# An antibody Fv against a chytrid CoA-binding domain

The surface this binder covers combines the side of a helix, an exposed strand edge and several loops, with hydrophobic patches set among charged residues. It belongs to a CoA-binding domain-containing protein from Chytridiomycetes.

Target: MTPPTYSSAAKMALAQAQFFKQGKFAVVGASQDPSKFGYKVLKWYLNHDLPVVPINPNGRAIDNIPTLLSLSALPCASSYAISVITPPSVTRGVIAQAEELGIRHVWLQPGAEDAEALATATASGMNVIAGGGVCVLVSGSEAMRAAAKL

Starting Fv: VH: QVQLVQSGAEVKKPGSSVKVSCKASGGSKSINTISWVRQAPGQGLEWMGWILRRFGVKNYAQKFQGRVIITADESSNTAYMELNSLKSEDTAVYYCAKAVKIKDEKDEGGVFFVNAIWGQGTMVTVSS VL: DIVLTQTPLSLPVSLGDQASISCRSSQSLLYDNGGSNLHWYLQKPGQSPKLLIYKGSNRASGVPDRFSGSGSGTDFTLKISRVEAEDLGVYFCSQALHVPSLTFGAGTKLELK

In silico complex, binder last:
Amino acid sequence: MTPPTYSSAAKMALAQAQFFKQGKFAVVGASQDPSKFGYKVLKWYLNHDLPVVPINPNGRAIDNIPTLLSLSALPCASSYAISVITPPSVTRGVIAQAEELGIRHVWLQPGAEDAEALATATASGMNVIAGGGVCVLVSGSEAMRAAAKL
Amino acid sequence: QVQLVQSGAEVKKPGSSVKVSCKASGGSKSINTISWVRQAPGQGLEWMGWILRRFGVKNYAQKFQGRVIITADESSNTAYMELNSLKSEDTAVYYCAKAVKIKDEKDEGGVFFVNAIWGQGTMVTVSS
Amino acid sequence: DIVLTQTPLSLPVSLGDQASISCRSSQSLLYDNGGSNLHWYLQKPGQSPKLLIYKGSNRASGVPDRFSGSGSGTDFTLKISRVEAEDLGVYFCSQALHVPSLTFGAGTKLELK
């Protein structure tokens, strides 16, 4: 007899809830351009009053909030759960840096997915949220509620 | 309901140091940026540095690099600015300022952060 | 570093006058989508600065509609349609587009003739 098979949706929901248990967040690929997804994701965290740090190598502030240049600028970086909004080729470098820093929770927002990055994150034992069009703007509120129940 | 309350005026001798405190009340968990800005008598506003208070990340204006230390104590909601090797030209009012969340119905995210809350200022006089 | 140049440095007025204050940036303050990272503050004598206008043209809460901001990119204007006594003080423009710097214009003193 095989073990019970959990639905892909149930596994995704659990991963999202575990992501929000972390309590400190960073948005990699945050943007000052309101039309861009990186801005919308940052504002989602701000609207939910979550501790969040915007990260972008261009060094541009967002609405007078300083942007950090990289994940390595975070003190105790391993305590952060990160949302990634970068082109796939940039995502590879972000995941390599996340592994080096001991980051365990990564949400690759739609458009940021990269097969090599996913393989690296999975092999490192990270809680990786990716694929299926799942984004924090849509499922983040329910995931936060689910996290409170864990 | 965010309010910034600074420590009282100080008179210092050249070569000494001063440490000004800035206690925040209220505010958001998300971003907690405190900037330090000074104003010499009859002069304009001069930025000294900032700290992301909750995260301990900081940066200093080049002019003050090596003389200024900005720190924070998360448990007391207090930021500090220490200026060393004081000179008479350091005589100024020292302000802390905080980026605060403003509800902006026109913004895509519905909120906007801006340096809207300033402490009352701390007069530091450096004289022999 | 970005330099903000304000003109005039002193603006004598009579109550009821229209006042106009200019701020010019050494670099574009445009966000990628055309908004501008420029803010205006009023400092009354003996007080800390208070925010008037953010993002070039948006009035902060409680700011009377006689204050308006305009401009984009490098050239910005603050206008007061009818100066009142409570409007006297020093006006500063400010930007924080690029980490780590926060810069201010030198100020424009609005004062009675």

Numbering runs sequentially along each chain. All structures and binding outcomes here are computed, and none has been measured. Each variant is built on the running best, initially the starting Fv.

## The hydrophobic patch around target L46, I65 and P66

The first variant combines heavy-chain I31N + L52I with light-chain Y31L. The original residues rest on target I65, P66 and Q32, respectively. This variant is predicted to be a weaker binder than the running best. It has no reliable modelled pose, so the cause cannot be traced to any one replacement.

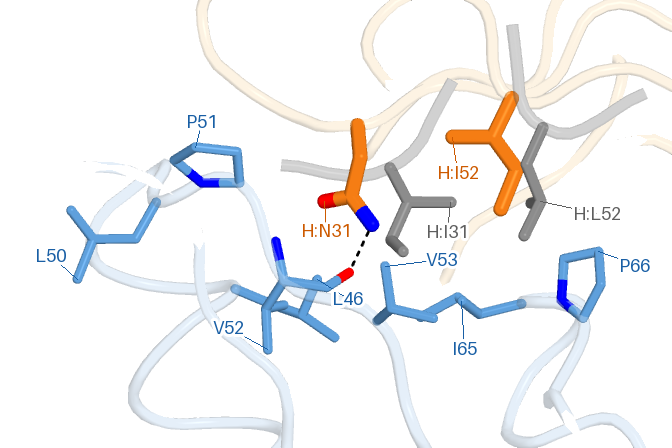
Heavy-chain I31N + L52I near target V52, I65 and P66, with old side chains gray, new ones orange and target residues blue. Dashes in these pictures mark polar contacts in a single prediction; only those that persist from model to model count as bonds in the text.

Next come heavy-chain G110L + N115D and light-chain Y31W. The glycine has no steady contact, the asparagine grazes target N64, and the tyrosine lies against target Q32. Binding is predicted to be looser, again without a dependable pose. Added bulk or the new charge could be responsible.

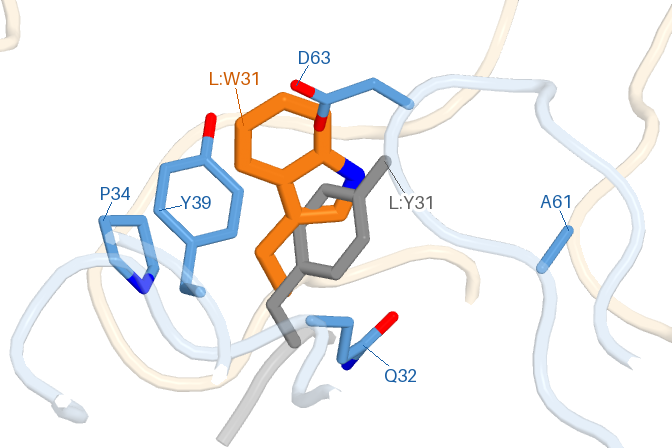
Light-chain Y31W near target Q32, P34 and D63.

Heavy-chain K29M + F113S replaces a lysine lying against target D49 and a phenylalanine covering target L46 and I65. Both also hydrogen-bond through their backbones, to target D49 and N64 respectively. The predicted affinity trails that of the running best by a wide margin. No convincing pose emerges, but serine is plausibly too small and polar to cover the patch.

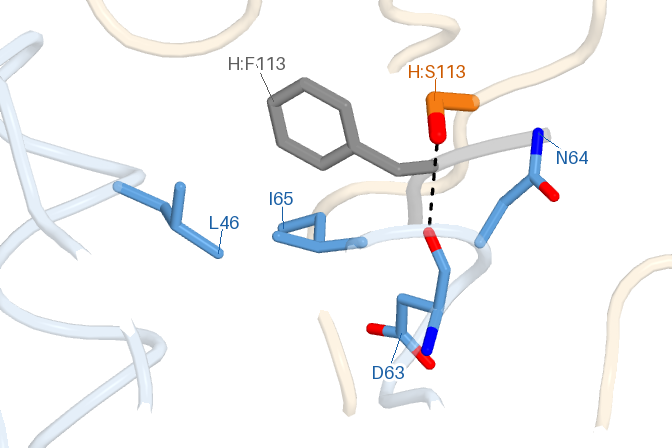
Heavy-chain F113S near target L46, N64 and I65.

In heavy-chain I31N + D107G + A116D, the isoleucine contacts target I65 and the alanine has no steady partner. The aspartate hydrogen-bonds to target Y39 and pairs with K43, though it sits near the like-charged D63. The variant is predicted to be a much weaker binder, with no settled pose. Losing the aspartate's polar contacts is one possible cause.

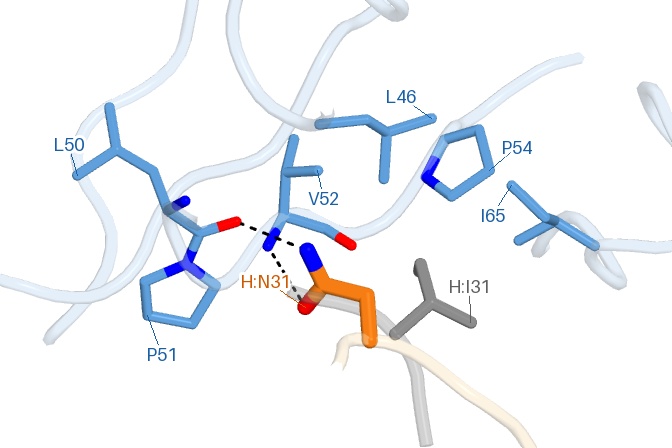
Heavy-chain I31N near target L46, V52 and I65.

Heavy-chain V57L + D107E + F113Q changes a valine touching target L68 and P75, along with that same aspartate and phenylalanine. Predicted binding is far looser, and the pose is uncertain. Both variants that put a polar, nonaromatic residue at heavy-chain 113 fare badly, suggesting that the patch needs hydrophobic cover, although neither isolates the position.

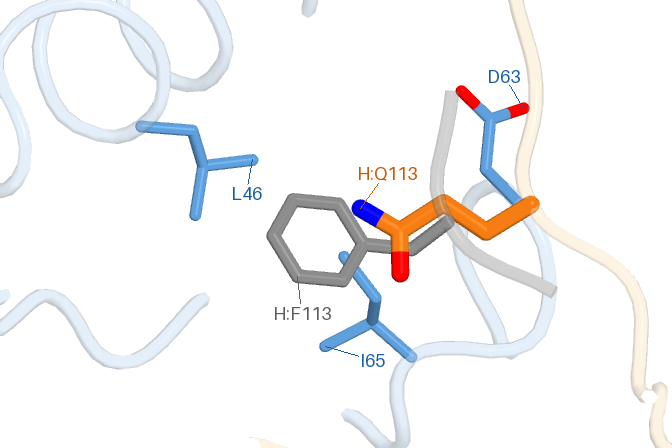
Heavy-chain F113Q near target L46, D63 and I65.

## The strand edge and the light-chain loops

Heavy-chain F55Y is joined by light-chain D32Y + N33Y. The phenylalanine sits against target P51, V52, V53 and Y80, the aspartate forms a salt bridge with target R60, and the asparagine touches target D33 and P34. The computed affinity falls far below that of the running best. There is no trustworthy pose to inspect, but every replacement adds bulk, so crowding is a reasonable guess.

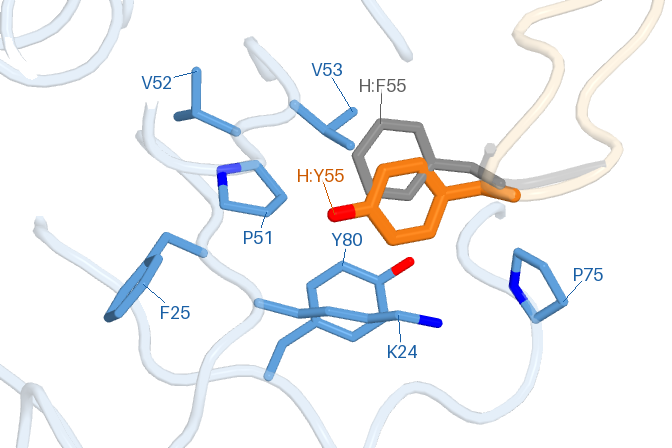
Heavy-chain F55Y, laid onto the earlier design's pose, near target P51, V53 and Y80.

Light-chain D32Q + V99S replaces that salt-bridging aspartate and a valine that touches target G59, A61 and P66 and bonds to G59 backbone to backbone. This variant is predicted to be a much stronger binder and becomes the running best. The pose shifts: the glutamine lies against target D33 and S35, while the serine has no steady contact. Heavy-chain T33 and W50 gain contacts with target N64, and heavy-chain S28 and K29 lose hydrogen bonds to target D49. Removing a negative charge may ease the approach to target D33, but the new seating could stem from either replacement.

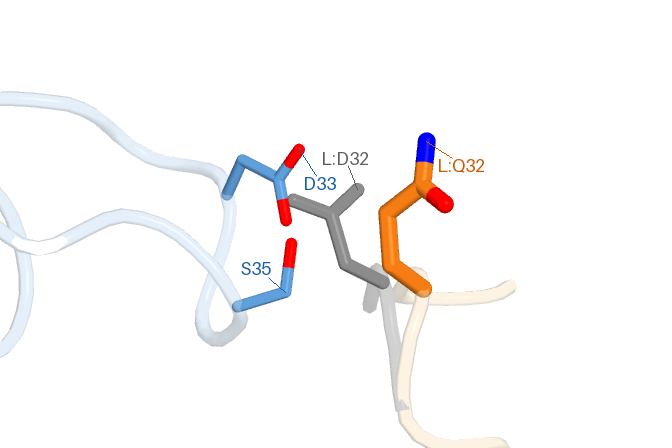
Light-chain D32Q near target D33 and S35, with the old binder laid onto the new pose.

Heavy-chain I31N + F55L + G109L follows. In the shifted pose, the isoleucine touches target L46 and V52, the phenylalanine contacts the strand site and target K24, and the glycine only brushes the helix. Binding is predicted to be tighter, so all three carry forward.

The asparagine hydrogen-bonds to the backbone of target V52, as suits an exposed strand edge. Heavy-chain L55 keeps the ring's partners and adds a backbone hydrogen bond to target Y80, while heavy-chain L109 rests on target K40 and K43, probably along their hydrocarbon stems. Heavy-chain I31N also appeared in two losing variants, so its effect may depend on the pose or its companions.

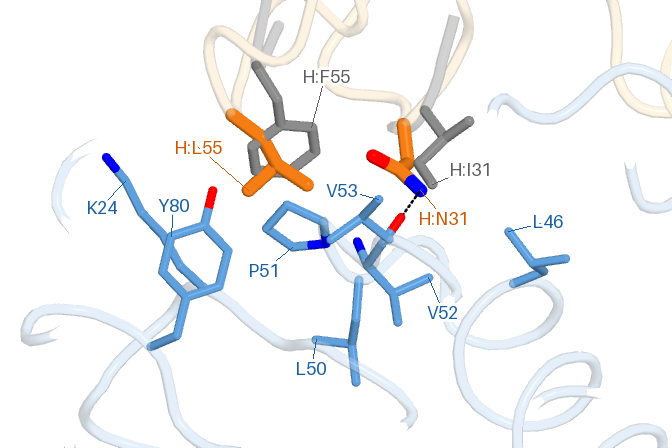
Heavy-chain F55L + I31N near target P51, V52, V53 and Y80.

## The helix end and the loop around target N64

Heavy-chain K101L is paired with light-chain N33G. The lysine hydrogen-bonds to the backbone of target L46 and N47 and forms a salt bridge with D49, while the asparagine touches target P34. The predicted affinity trails that of the running best. The leucine finds no steady partner and the glycine scarcely reaches the proline. Backbone carbonyls at a helix end generally welcome a positive hydrogen-bond donor, which leucine cannot supply, though the glycine may share the blame.

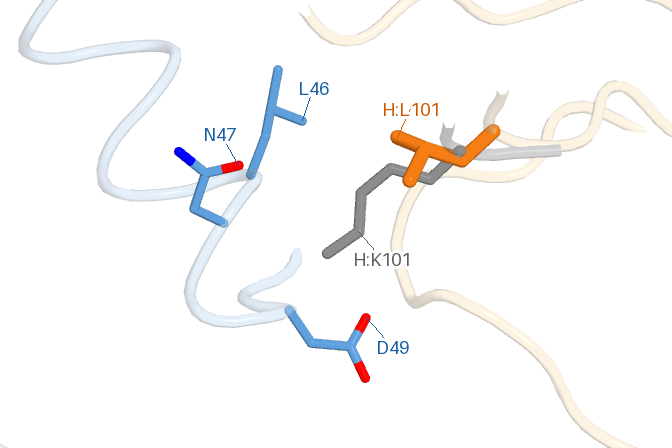
Heavy-chain K101L near target L46, N47 and D49.

Heavy-chain L55I + F112R comes with light-chain A96Y. The leucine occupies the strand site, the phenylalanine rests on target D63, and the alanine touches target N64. The variant is predicted to be a much weaker binder. The isoleucine loses target V53 and the hydrogen bond to Y80. The arginine pairs with target D63 and bonds to Y39 but sits near the positive K43, and the tyrosine spreads over target A61, N64 and P66. Poorer fit from isoleucine's branching, or charge repulsion, may outweigh the added contacts.

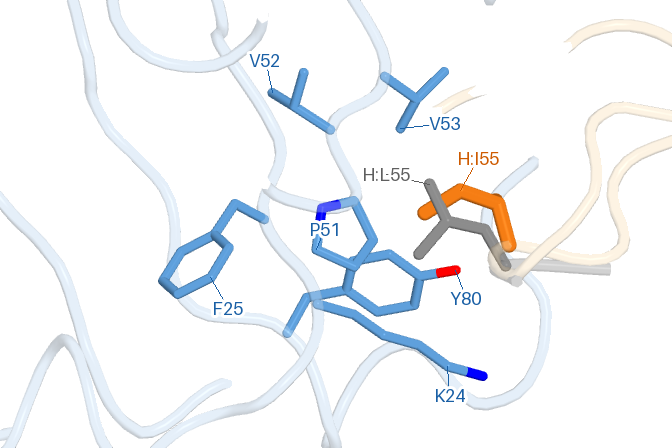
Heavy-chain L55I near target P51, V53 and Y80.

Heavy-chain F113Y is combined with light-chain A96F + H98Q. The original residues contact target L46, I65 and N64; N64; and R60, respectively. Predicted binding is tighter, and this becomes the running best. The tyrosine keeps the hydrophobic patch covered and gains a backbone-to-backbone hydrogen bond with target D63. The glutamine bonds to target R60 and the backbone of N58 and G59, a good match of amide to polar loop. Light-chain F96 reaches the same residues as the tyrosine in the preceding variant, so those contacts alone cannot explain the gain.

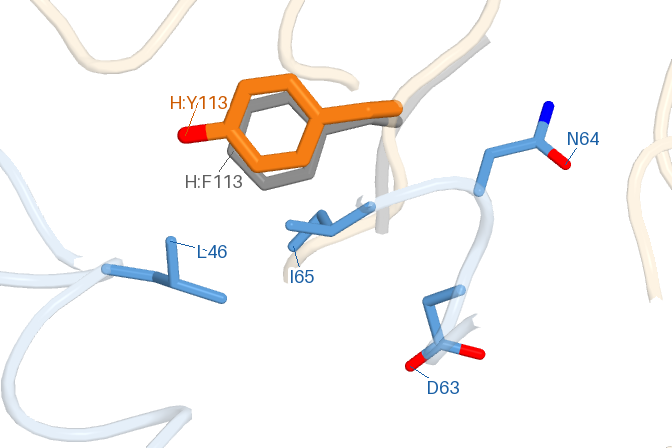
Heavy-chain F113Y near target L46, D63, N64 and I65.

## The rim of the interface

Heavy-chain F112Y accompanies light-chain N33D + L102I. The phenylalanine touches target D63 and N64, the asparagine touches target P34, and the leucine has no steady contact. The predicted affinity about equals that of the running best, which stays in place. The tyrosine keeps target D63, the aspartate keeps P34 while approaching the like-charged D63, and the isoleucine remains unengaged. Light-chain Y31 gains a hydrogen bond to the backbone of target D63, so small effects may cancel.

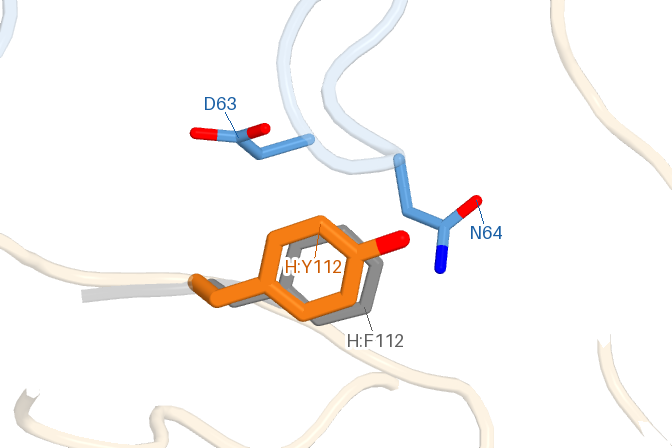
Heavy-chain F112Y near target D63 and N64.

Heavy-chain V57I with light-chain Q32A changes the valine on target L68 and P75 and the glutamine on target Q32 and D33. The variant is predicted to bind about as well as the running best and is not kept. The isoleucine also reaches target V53, and the alanine still touches target D33. The glutamine's amide therefore seems dispensable, consistent with the earlier gain owing something to charge removal.

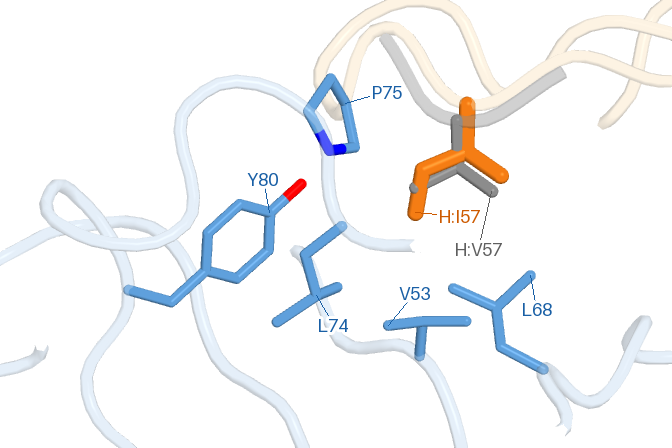
Heavy-chain V57I near target V53, L68 and P75.

Heavy-chain D107E + V114L is combined with light-chain Y31R. The aspartate bonds to target Y39 near D63, the valine grazes target N64, and the tyrosine lies on target Q32 and D63. Predicted binding is on par, leaving the running best unchanged. The glutamate and leucine behave like their predecessors, while the arginine trades packing for a salt bridge with target D63, apparently an even exchange. Glutamate's tolerance here hints that other replacements caused the earlier loss with heavy-chain D107E.

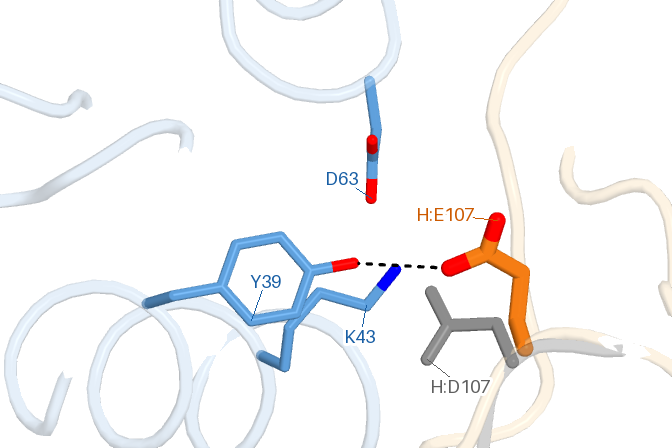
Heavy-chain D107E near target Y39, K43 and D63.

Heavy-chain V57I and light-chain Q32A return, now with heavy-chain G110Y, which replaces a glycine lacking steady contacts. The computed affinity roughly equals that of the running best, so nothing carries forward. The tyrosine lies on target Y39 and D63, while heavy-chain L109 loses target K43. Since the other two replacements were neutral together, the ring appears to add little.

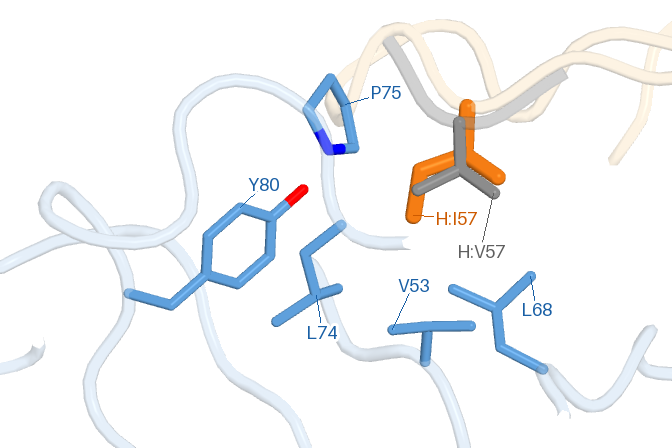
Heavy-chain V57I near target V53, L68 and Y80.

Heavy-chain K101R + G110Y changes the same glycine and the lysine that engages target D49 and the backbone of L46. This variant is predicted to be no different in binding and is not kept. The arginine retains the backbone bond and trades the salt bridge for a hydrogen bond to target N47, suggesting that either positive donor serves. The tyrosine now touches target P34, so it seems to have no fixed niche.

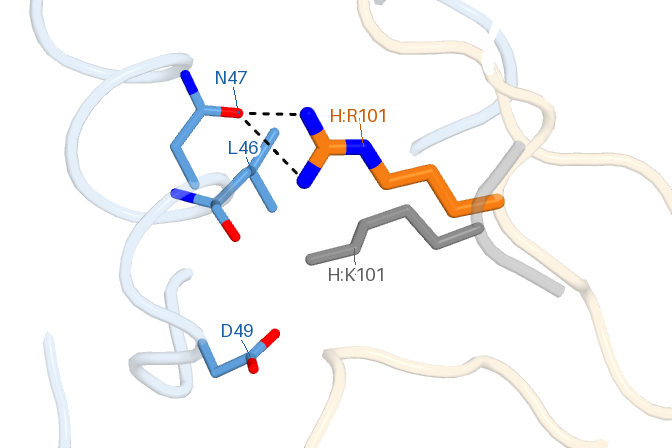
Heavy-chain K101R near target L46, N47 and D49.

## What this surface wants

The overall best carries heavy-chain I31N + F55L + G109L + F113Y and light-chain D32Q + A96F + H98Q + V99S, and is predicted to bind far better than the starting Fv.

Final Fv: VH: QVQLVQSGAEVKKPGSSVKVSCKASGGSKSNNTISWVRQAPGQGLEWMGWILRRLGVKNYAQKFQGRVIITADESSNTAYMELNSLKSEDTAVYYCAKAVKIKDEKDELGVFYVNAIWGQGTMVTVSS VL: DIVLTQTPLSLPVSLGDQASISCRSSQSLLYQNGGSNLHWYLQKPGQSPKLLIYKGSNRASGVPDRFSGSGSGTDFTLKISRVEAEDLGVYFCSQFLQSPSLTFGAGTKLELK

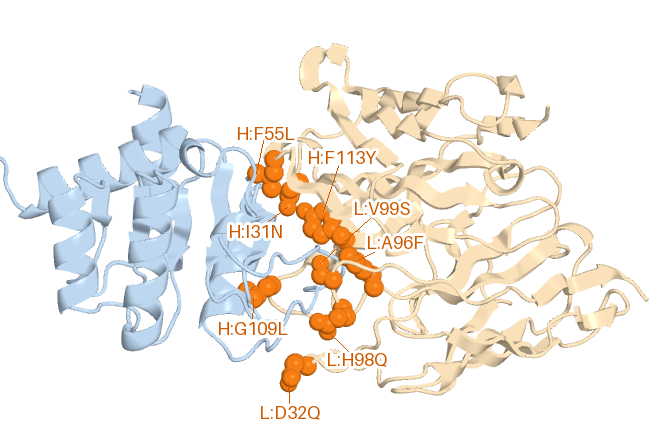
The whole final complex, with the target pale blue, the binder pale orange and side chains that differ from the start as orange spheres.

Because replacements came in groups, these preferences are inferences. On the heavy chain, the predictions favor an aromatic ring at 113 over target L46 and I65, leucine at 55 against the strand, and asparagine at 31 bonding to its edge. They also favor a positive donor at 101 for the helix end and leucine at 109 along the helix lysines.

On the light chain, they favor a neutral residue at 32, phenylalanine at 96 over target A61, N64 and P66, and glutamine at 98 beside target N58 to R60. Serine at 99 also suits the final model, bonding to target G59 and T67.

Extra contacts at heavy-chain 57 and 110 bring no predicted gain. The predictions argue against combinations that strip the ring from heavy-chain 113 or the charge from 101, put isoleucine at heavy-chain 55 with arginine at 112, or crowd tyrosines into heavy-chain 55 and light-chain 32 and 33.